Designing a minibinder against an Odoribacteraceae LuxR-type protein

The target is an HTH luxR-type domain-containing protein from Odoribacteraceae.

Target sequence: MPDELILFEKMQQGDTSALEYFFREYTDVLYYRAFGFVKDSSVSEDIVQEVFIRFWQLRKNLKITDSVVGYLCKAVDHRCQNYLEHLKVKHHYEESQRWEIMEEEVSEDEEELNIMRERLNVFVDSLPEKCREIFILACIEGLKYKEVGERLDVSVNTVKTQLKSAYSKLRAEFNEKDLEIIALLIFLGYM

Starting minibinder: MDRMIYLAIRLLESNPRFREIGEELREALKKRKPSPERYAELYRRLSEVFSGALDGEFDDPREVLARFFRVLGAVVNPEEGDRLARRFIEEMDR

Computed backbone of the complex, before any changes:
Amino acid sequence: MPDELILFEKMQQGDTSALEYFFREYTDVLYYRAFGFVKDSSVSEDIVQEVFIRFWQLRKNLKITDSVVGYLCKAVDHRCQNYLEHLKVKHHYEESQRWEIMEEEVSEDEEELNIMRERLNVFVDSLPEKCREIFILACIEGLKYKEVGERLDVSVNTVKTQLKSAYSKLRAEFNEKDLEIIALLIFLGYM
Amino acid sequence: MDRMIYLAIRLLESNPRFREIGEELREALKKRKPSPERYAELYRRLSEVFSGALDGEFDDPREVLARFFRVLGAVVNPEEGDRLARRFIEEMDR
């Protein structure tokens, strides 16, 4: 059996065959150790690969006095612990960030709502007088169509026809995305 | 998809008559966030209510809002949907 500390000294001097020996001997042990922590085969493989990459990169500065496999196991443990700590921070940050994003989007959308209110007011003012009266009573004041008809001395069918005309003009004025906001304004914002 | 639900909550919170309902929905969503699939289903139901209203399917605008509150409350559970719809109807009758 080769003395691993001697082989490590050769690796420090640039002997890639020494690195290959450690890789062949210890990859499986390190993989199963990582998998015990992270429970993910792809992450486990990445951790083991990164351990060997760092082992080679830092070779000249490493001081290994006892056991090469002991060093590599500690390196795997530390990377697994760091990965798990990173997951906890990321998960907490993503939950908090998700709420902040939604609140910012609502704030930006509130400015868009104000613009849409103005456009809706201009649209309503542009309707023919009878159509506008029916639209205001039905959609803004929330009267049933029968009540609108009674107040304006028109049939329920006239109310429905005028509202369909107003809604057709509304669909022509606003794209689909804006119509969702306009519907919110008509049924929630004006009431 | 989440945009419509949170915009609706914002509009409820800005209306003095419905501010408490909006605040309750906001708190419920913070405590228990629905899955993306559940949000998509609720968004589809909301879009159908508003599309139907714009197509003239309802003779009473209050029915549009009652269905809207029932769908919104169902984000939490079906019993909350029914409760919010009843609260809305009671507020509109005052």

All structures and outcomes here are computed predictions, not laboratory measurements.

The first candidate carries K30M, in the binder's second helix. The starting design, our baseline, has no reliable pose, so Lys30 has no identifiable partner. What affinity change is expected? None to speak of. The pose stays uncertain with methionine, and the baseline stands.

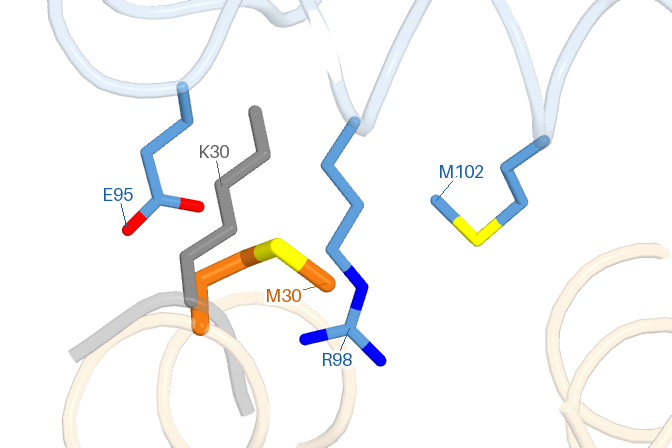
K30M near the target's Glu95, Arg98 and Met102, with the old side chain gray, the new one orange and target residues blue. Throughout, dashed lines are the polar contacts of just the one model drawn; the text counts only contacts that most of the models share.

Does A53T, at an equally unplaced alanine in the binder's third helix, reduce predicted affinity? Yes, it does, and it is dropped. There is still no trustworthy pose, so contacts cannot explain why.

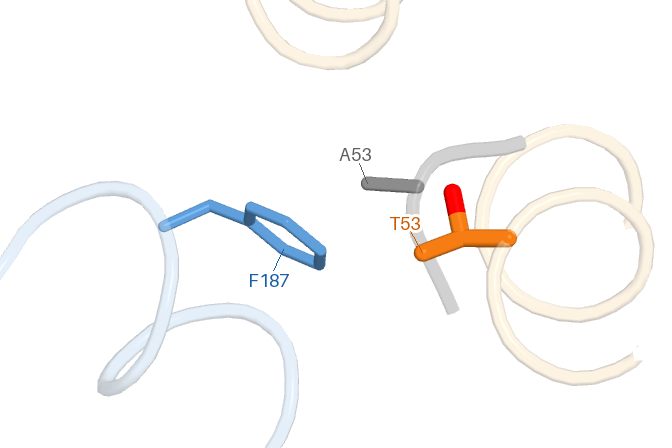
A53T beside the target's Phe187.

D59L swaps a binder loop aspartate, again without a known partner, for a hydrophobic residue. How would binding shift? It would probably not shift. The binder remains unplaced, and we keep the starting sequence.

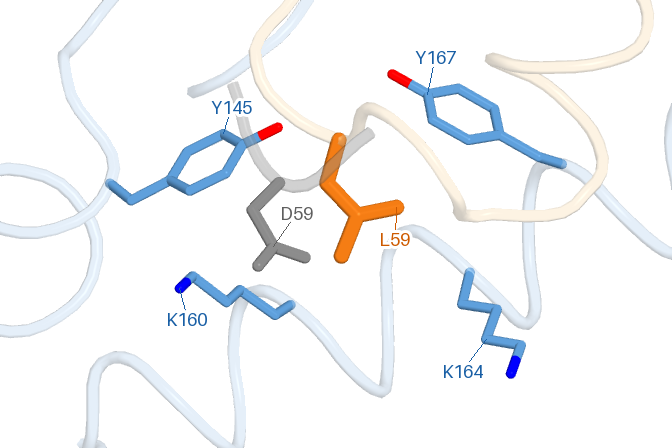
D59L with the target's Tyr145, Lys160, Lys164 and Tyr167.

Is L65S, at a leucine with no assignable contacts in the binder's fourth helix, favourable or unfavourable? Favourable, in the prediction, and it becomes the baseline. A credible pose emerges, with Ser65 hydrogen bonding to the backbone of the target's Phe187. A small hydroxyl side chain can plausibly approach that backbone and bond where leucine cannot.

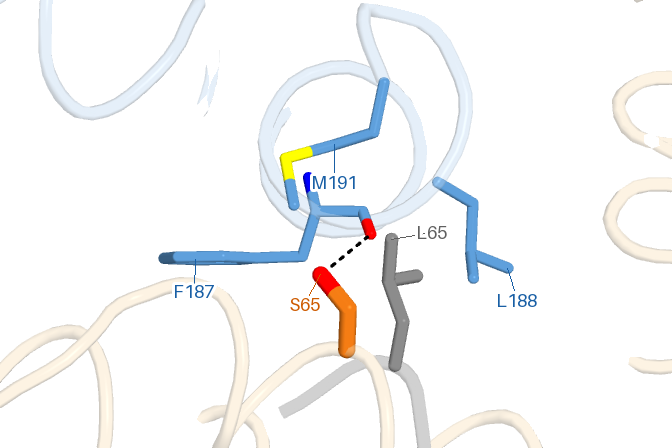
L65S with the target's Phe187, Leu188 and Met191.

Leu11, in the binder's first helix, now rests against the target's Leu113, Leu184 and Leu185. What is the expected affinity change for L11F? A decrease, so leucine stays. The pose becomes uncertain again, perhaps because a rigid ring fits poorly among those leucines.

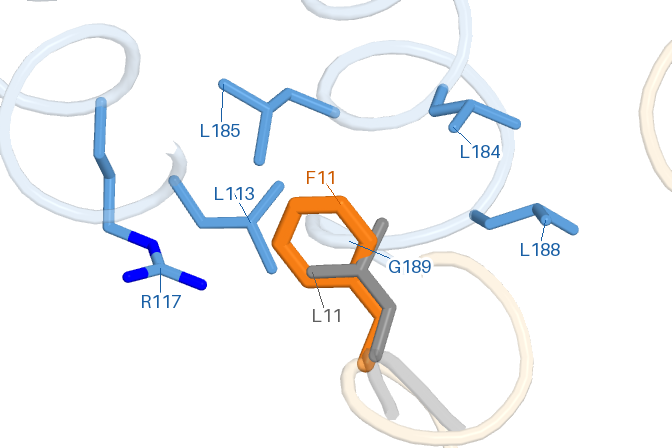
L11F amid the target's Leu113, Leu184, Leu185 and Leu188.

Consider D59E/F68I. The binder's Asp59 lies against the target's Tyr145 and forms a salt bridge with Lys160, while Phe68, in the binder's fourth helix, touches the target's Phe187 and Leu188. Does the pair reduce predicted affinity? No, it raises it greatly, giving a new baseline. Glu59 keeps the aspartate's contacts and adds a backbone-to-backbone hydrogen bond with Tyr145, while Ile68 touches just Leu188. The pose shifts: the binder's Arg10 reaches the target's Leu113, and its Tyr43 and Ser47 engage the target's Glu180, though its Pro61 and Arg62 lose contacts. A longer acid and a smaller hydrophobe may let the binder settle better, but we cannot credit either alone.

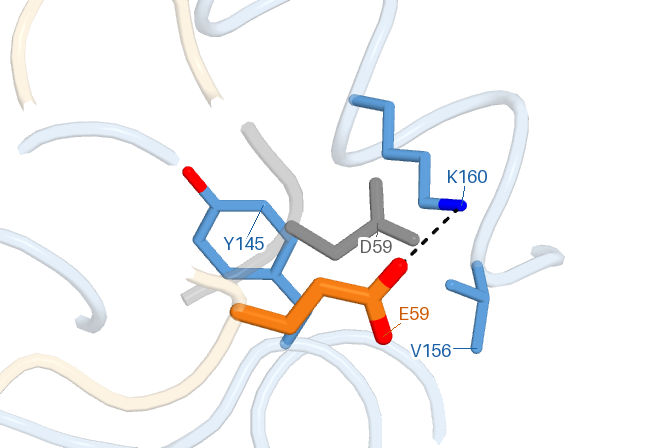
D59E with the target's Tyr145, Val156 and Lys160.

The binder's terminal Arg94 makes no lasting contact with the target. How would binding shift with R94Q? It would probably stay put. Glutamine finds no partner either, which likely explains the indifference despite small rearrangements elsewhere. The baseline keeps arginine.

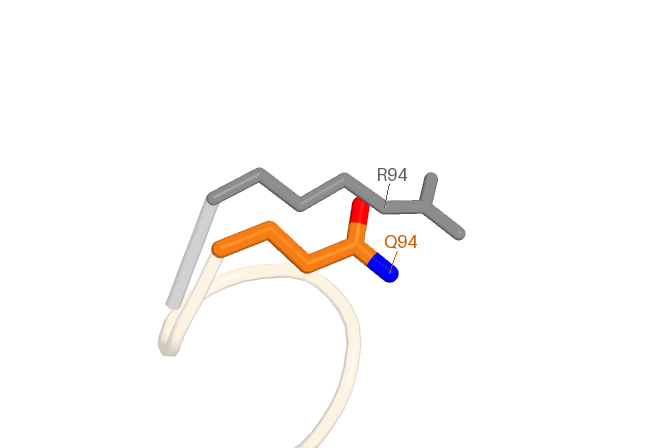
R94Q, with no target residue close enough to draw.

In R3Y/M92F, the binder gives up Arg3, which pairs with the target's Asp109 and Glu112, and fifth-helix Met92, which lies against the target's Tyr190 and Met191. Is that favourable or unfavourable? It is predicted to be unfavourable, and is set aside. Tyr3 only grazes the acidic patch, Phe92 has no stable partner, and the pose moves. Lost charge pairing and lost packing could each contribute.

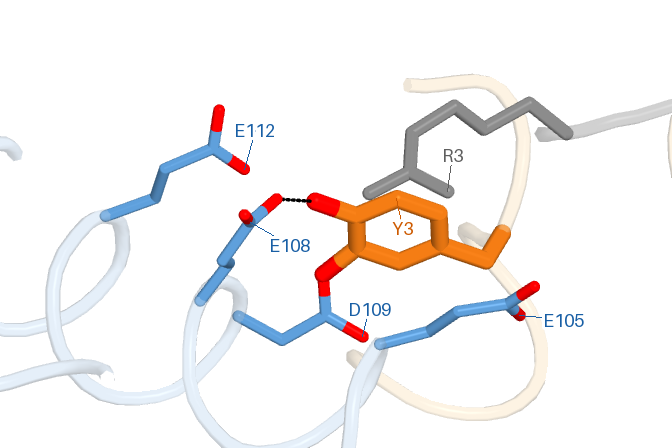
R3Y facing the target's Glu105, Glu108, Asp109 and Glu112.

Now take S47R/F50L/P61K. In the binder's third helix, Ser47 hydrogen bonds to the target's Glu180, and Phe50 leans on Glu180, Ala183 and Leu184. Pro61, in its fourth helix, touches the target's Gly142, Leu143, Phe187 and Tyr190, with a backbone hydrogen bond to the last. What affinity change is expected? An increase, and all three mutations join the baseline. Arg47 forms salt bridges with the target's Glu176 and Glu180, and Leu50 keeps Ala183 and Leu184. Lys61 hydrogen bonds to the target's backbone at Cys139, Ile186 and Tyr190. Some contacts go, including the backbone bond from the binder's Glu59 to Tyr145. Positive groups meeting acids and backbone oxygens are a plausible source of the gain, though no mutation is tested alone.

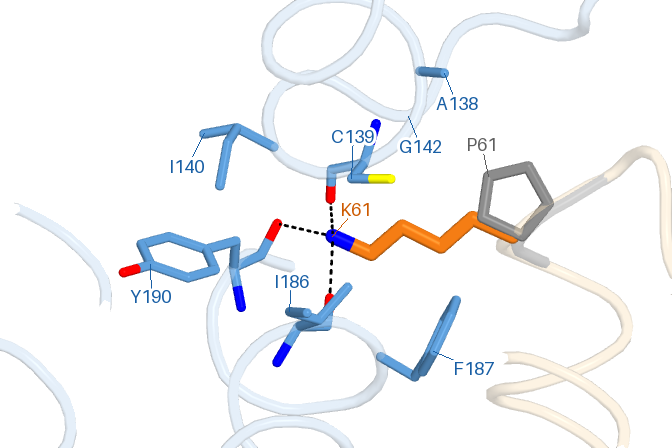
P61K with the target's Cys139, Gly142, Ile186, Phe187 and Tyr190.

The binder's third-helix Asp55 forms a salt bridge with the target's Arg171, and its fourth-helix Val64 touches the target's Phe187. Does D55R/V64A reduce predicted affinity? Yes, and the baseline holds. Ala64 still reaches Phe187, but Arg55 puts a positive charge beside Arg171, and the binder's Phe58 and Glu59 lose contacts with the target's Tyr145 and Lys160. Repulsion is a likely cause, although the smaller alanine may also cost something.

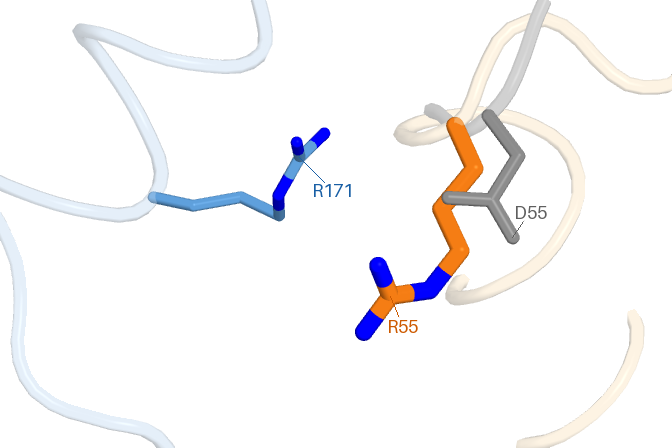
D55R next to the target's Arg171.

Tyr6, in the binder's first helix, only brushes the target's Asp109. How would binding shift with Y6K? It would likely weaken, so tyrosine remains. Lys6 finds no steady partner despite the acid nearby. The binder's Arg3 regains the target's Glu112, but its distant Phe58 and Glu59 lose contacts with the target's Tyr145. Local contacts do not readily explain this result.

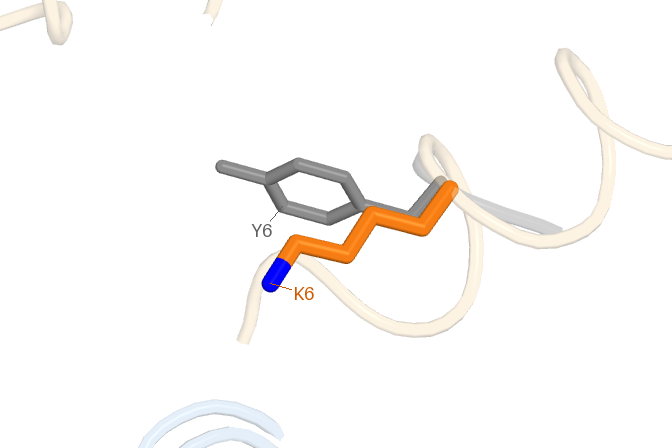
Y6K, with no target residue near enough to show.

Next door, the binder's Leu7 sits against the target's Asp109, Leu113 and Ile181. Is L7F favourable or unfavourable? Unfavourable by prediction, and it is not kept. Phe7 touches the target's Leu113, Met116, Ile181 and Leu184, but the pose moves, and the binder's Met4, Arg10 and Leu11 each give up packing. The ring seems to make room at its neighbours' expense.

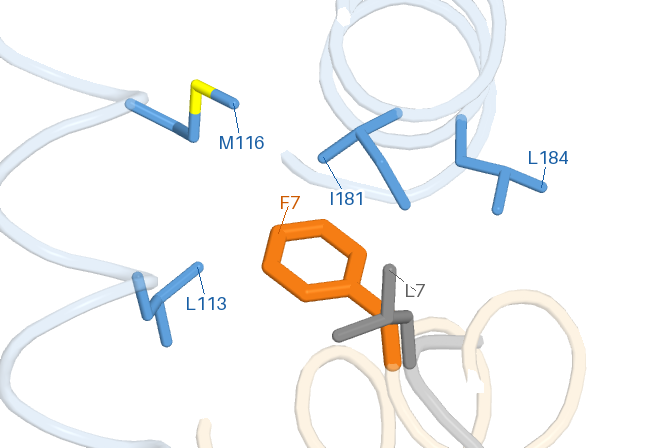
L7F among the target's Leu113, Met116, Ile181 and Leu184.

L7F/E59V/F69Y combines that mutation with changes at the binder's Glu59, partner of the target's Tyr145 and Lys160, and fourth-helix Phe69, which touches the target's Leu188 and Met191. What is the expected affinity change? A large decrease, leaving the baseline in place. Phe7 contacts the target's Glu112, Leu113 and Ile181. Val59 loses the salt bridge and scarcely reaches Tyr145, while Tyr69 keeps only Leu188. Since L7F alone costs less, the other mutations probably add to the damage.

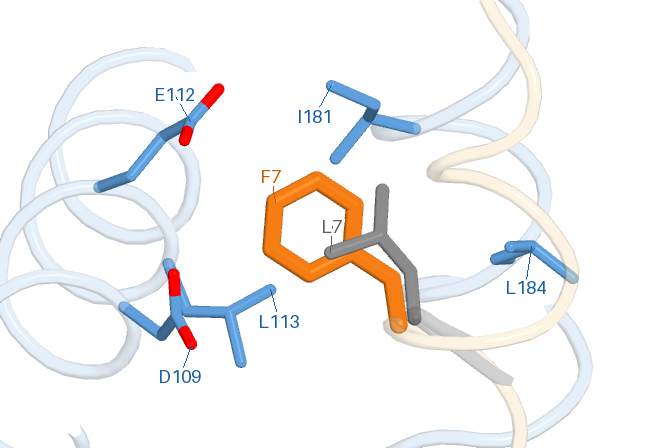
L7F with the target's Asp109, Glu112, Leu113 and Ile181.

What about E59Y/I68K/F88Y? Besides Glu59 and its salt bridge, this replaces the binder's Ile68, lying on the target's Phe187 and Leu188, and fifth-helix Phe88, on the target's Met191. Does it reduce predicted affinity? Yes, sharply, and it is discarded. No dependable pose survives. Removing an acid opposite the target's Lys160 and putting a charge against hydrophobic residues are both plausible causes, which we cannot separate.

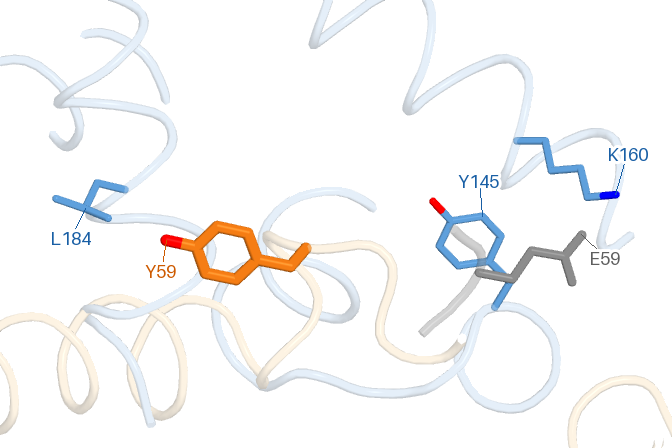
E59Y with the target's Tyr145, Lys160 and Leu184.

R86E/F88L alters the binder's fifth helix, where Arg86 has no stable target contact and Phe88 touches the target's Met191. How would binding shift? Probably not appreciably, and the baseline is unchanged. Neither new residue holds on to the target, and the binder's Arg47 loses its bridge to the target's Glu176. The contact between Phe88 and Met191 appears dispensable.

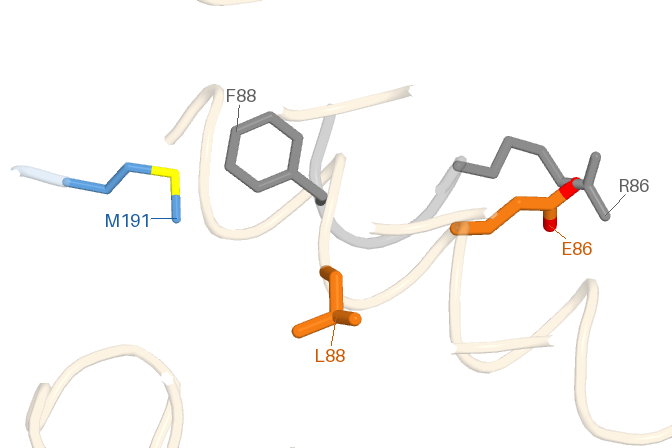
R86E/F88L with the target's Met191.

L54Y/E59Y/L72W changes the binder's third-helix Leu54, nestled against the target's Tyr167, Leu179 and Ala183; Glu59, paired with the target's Lys160; and fourth-helix Leu72, which skims the target's Leu188. Is it favourable or unfavourable? Strongly unfavourable, the prediction says. Tyr54 reaches the target's Tyr167, Leu170 and Arg171 and hydrogen bonds to the backbone of Leu179, and Trp72 meets Leu184 and Leu188. But Tyr59 loses the salt bridge, the pose shifts, and the binder's Tyr43 leaves the target's Glu180. The added bulk may displace the binder, so new contacts need not mean a better fit.

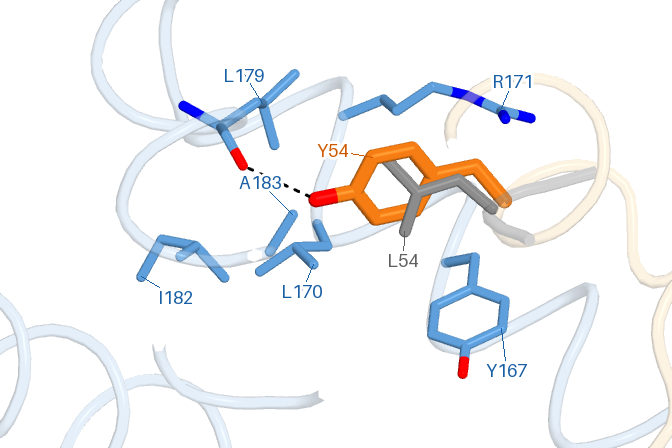
L54Y with the target's Tyr167, Leu170, Arg171 and Leu179.

The best design is therefore the baseline carrying S47R/F50L/D59E/P61K/L65S/F68I. It has a confidently modelled interface and is predicted to bind far better than the start.

Final sequence: MDRMIYLAIRLLESNPRFREIGEELREALKKRKPSPERYAELYRRLREVLSGALDGEFEDKREVSARIFRVLGAVVNPEEGDRLARRFIEEMDR

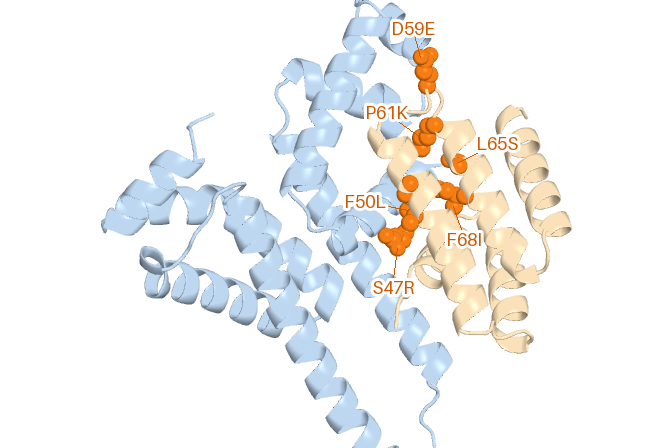
The final complex, with the target pale blue, the binder pale orange and the side chains that differ from the start as orange spheres.

So what does this target want? The predictions favour moderately sized hydrophobic side chains against its Leu113, Ile181, Ala183, Leu184, Phe187 and Leu188, supplied by the binder's Leu7, Leu11, Leu50, Leu54 and Ile68. They favour hydrogen bond donors for the target's exposed backbone: the binder's Ser65 at Phe187, and its Lys61 at Cys139, Ile186 and Tyr190. Around this core they favour complementary charges, with binder arginines at 3, 10 and 47 facing the target's Asp109, Glu110 and Glu176/Glu180 respectively, and binder acids at 55 and 59 facing its Arg171 and Lys160.

The predictions argue most directly against phenylalanine at binder positions 7 and 11, and against lysine at 6. Evidence from combined mutations also discourages removing the acids at 55 and 59 or the arginine at 3, placing a charge at 68, and adding bulky rings at 54 and 72. Binder positions 86, 88 and 94 tolerate the mutations to glutamate, leucine and glutamine with little predicted effect.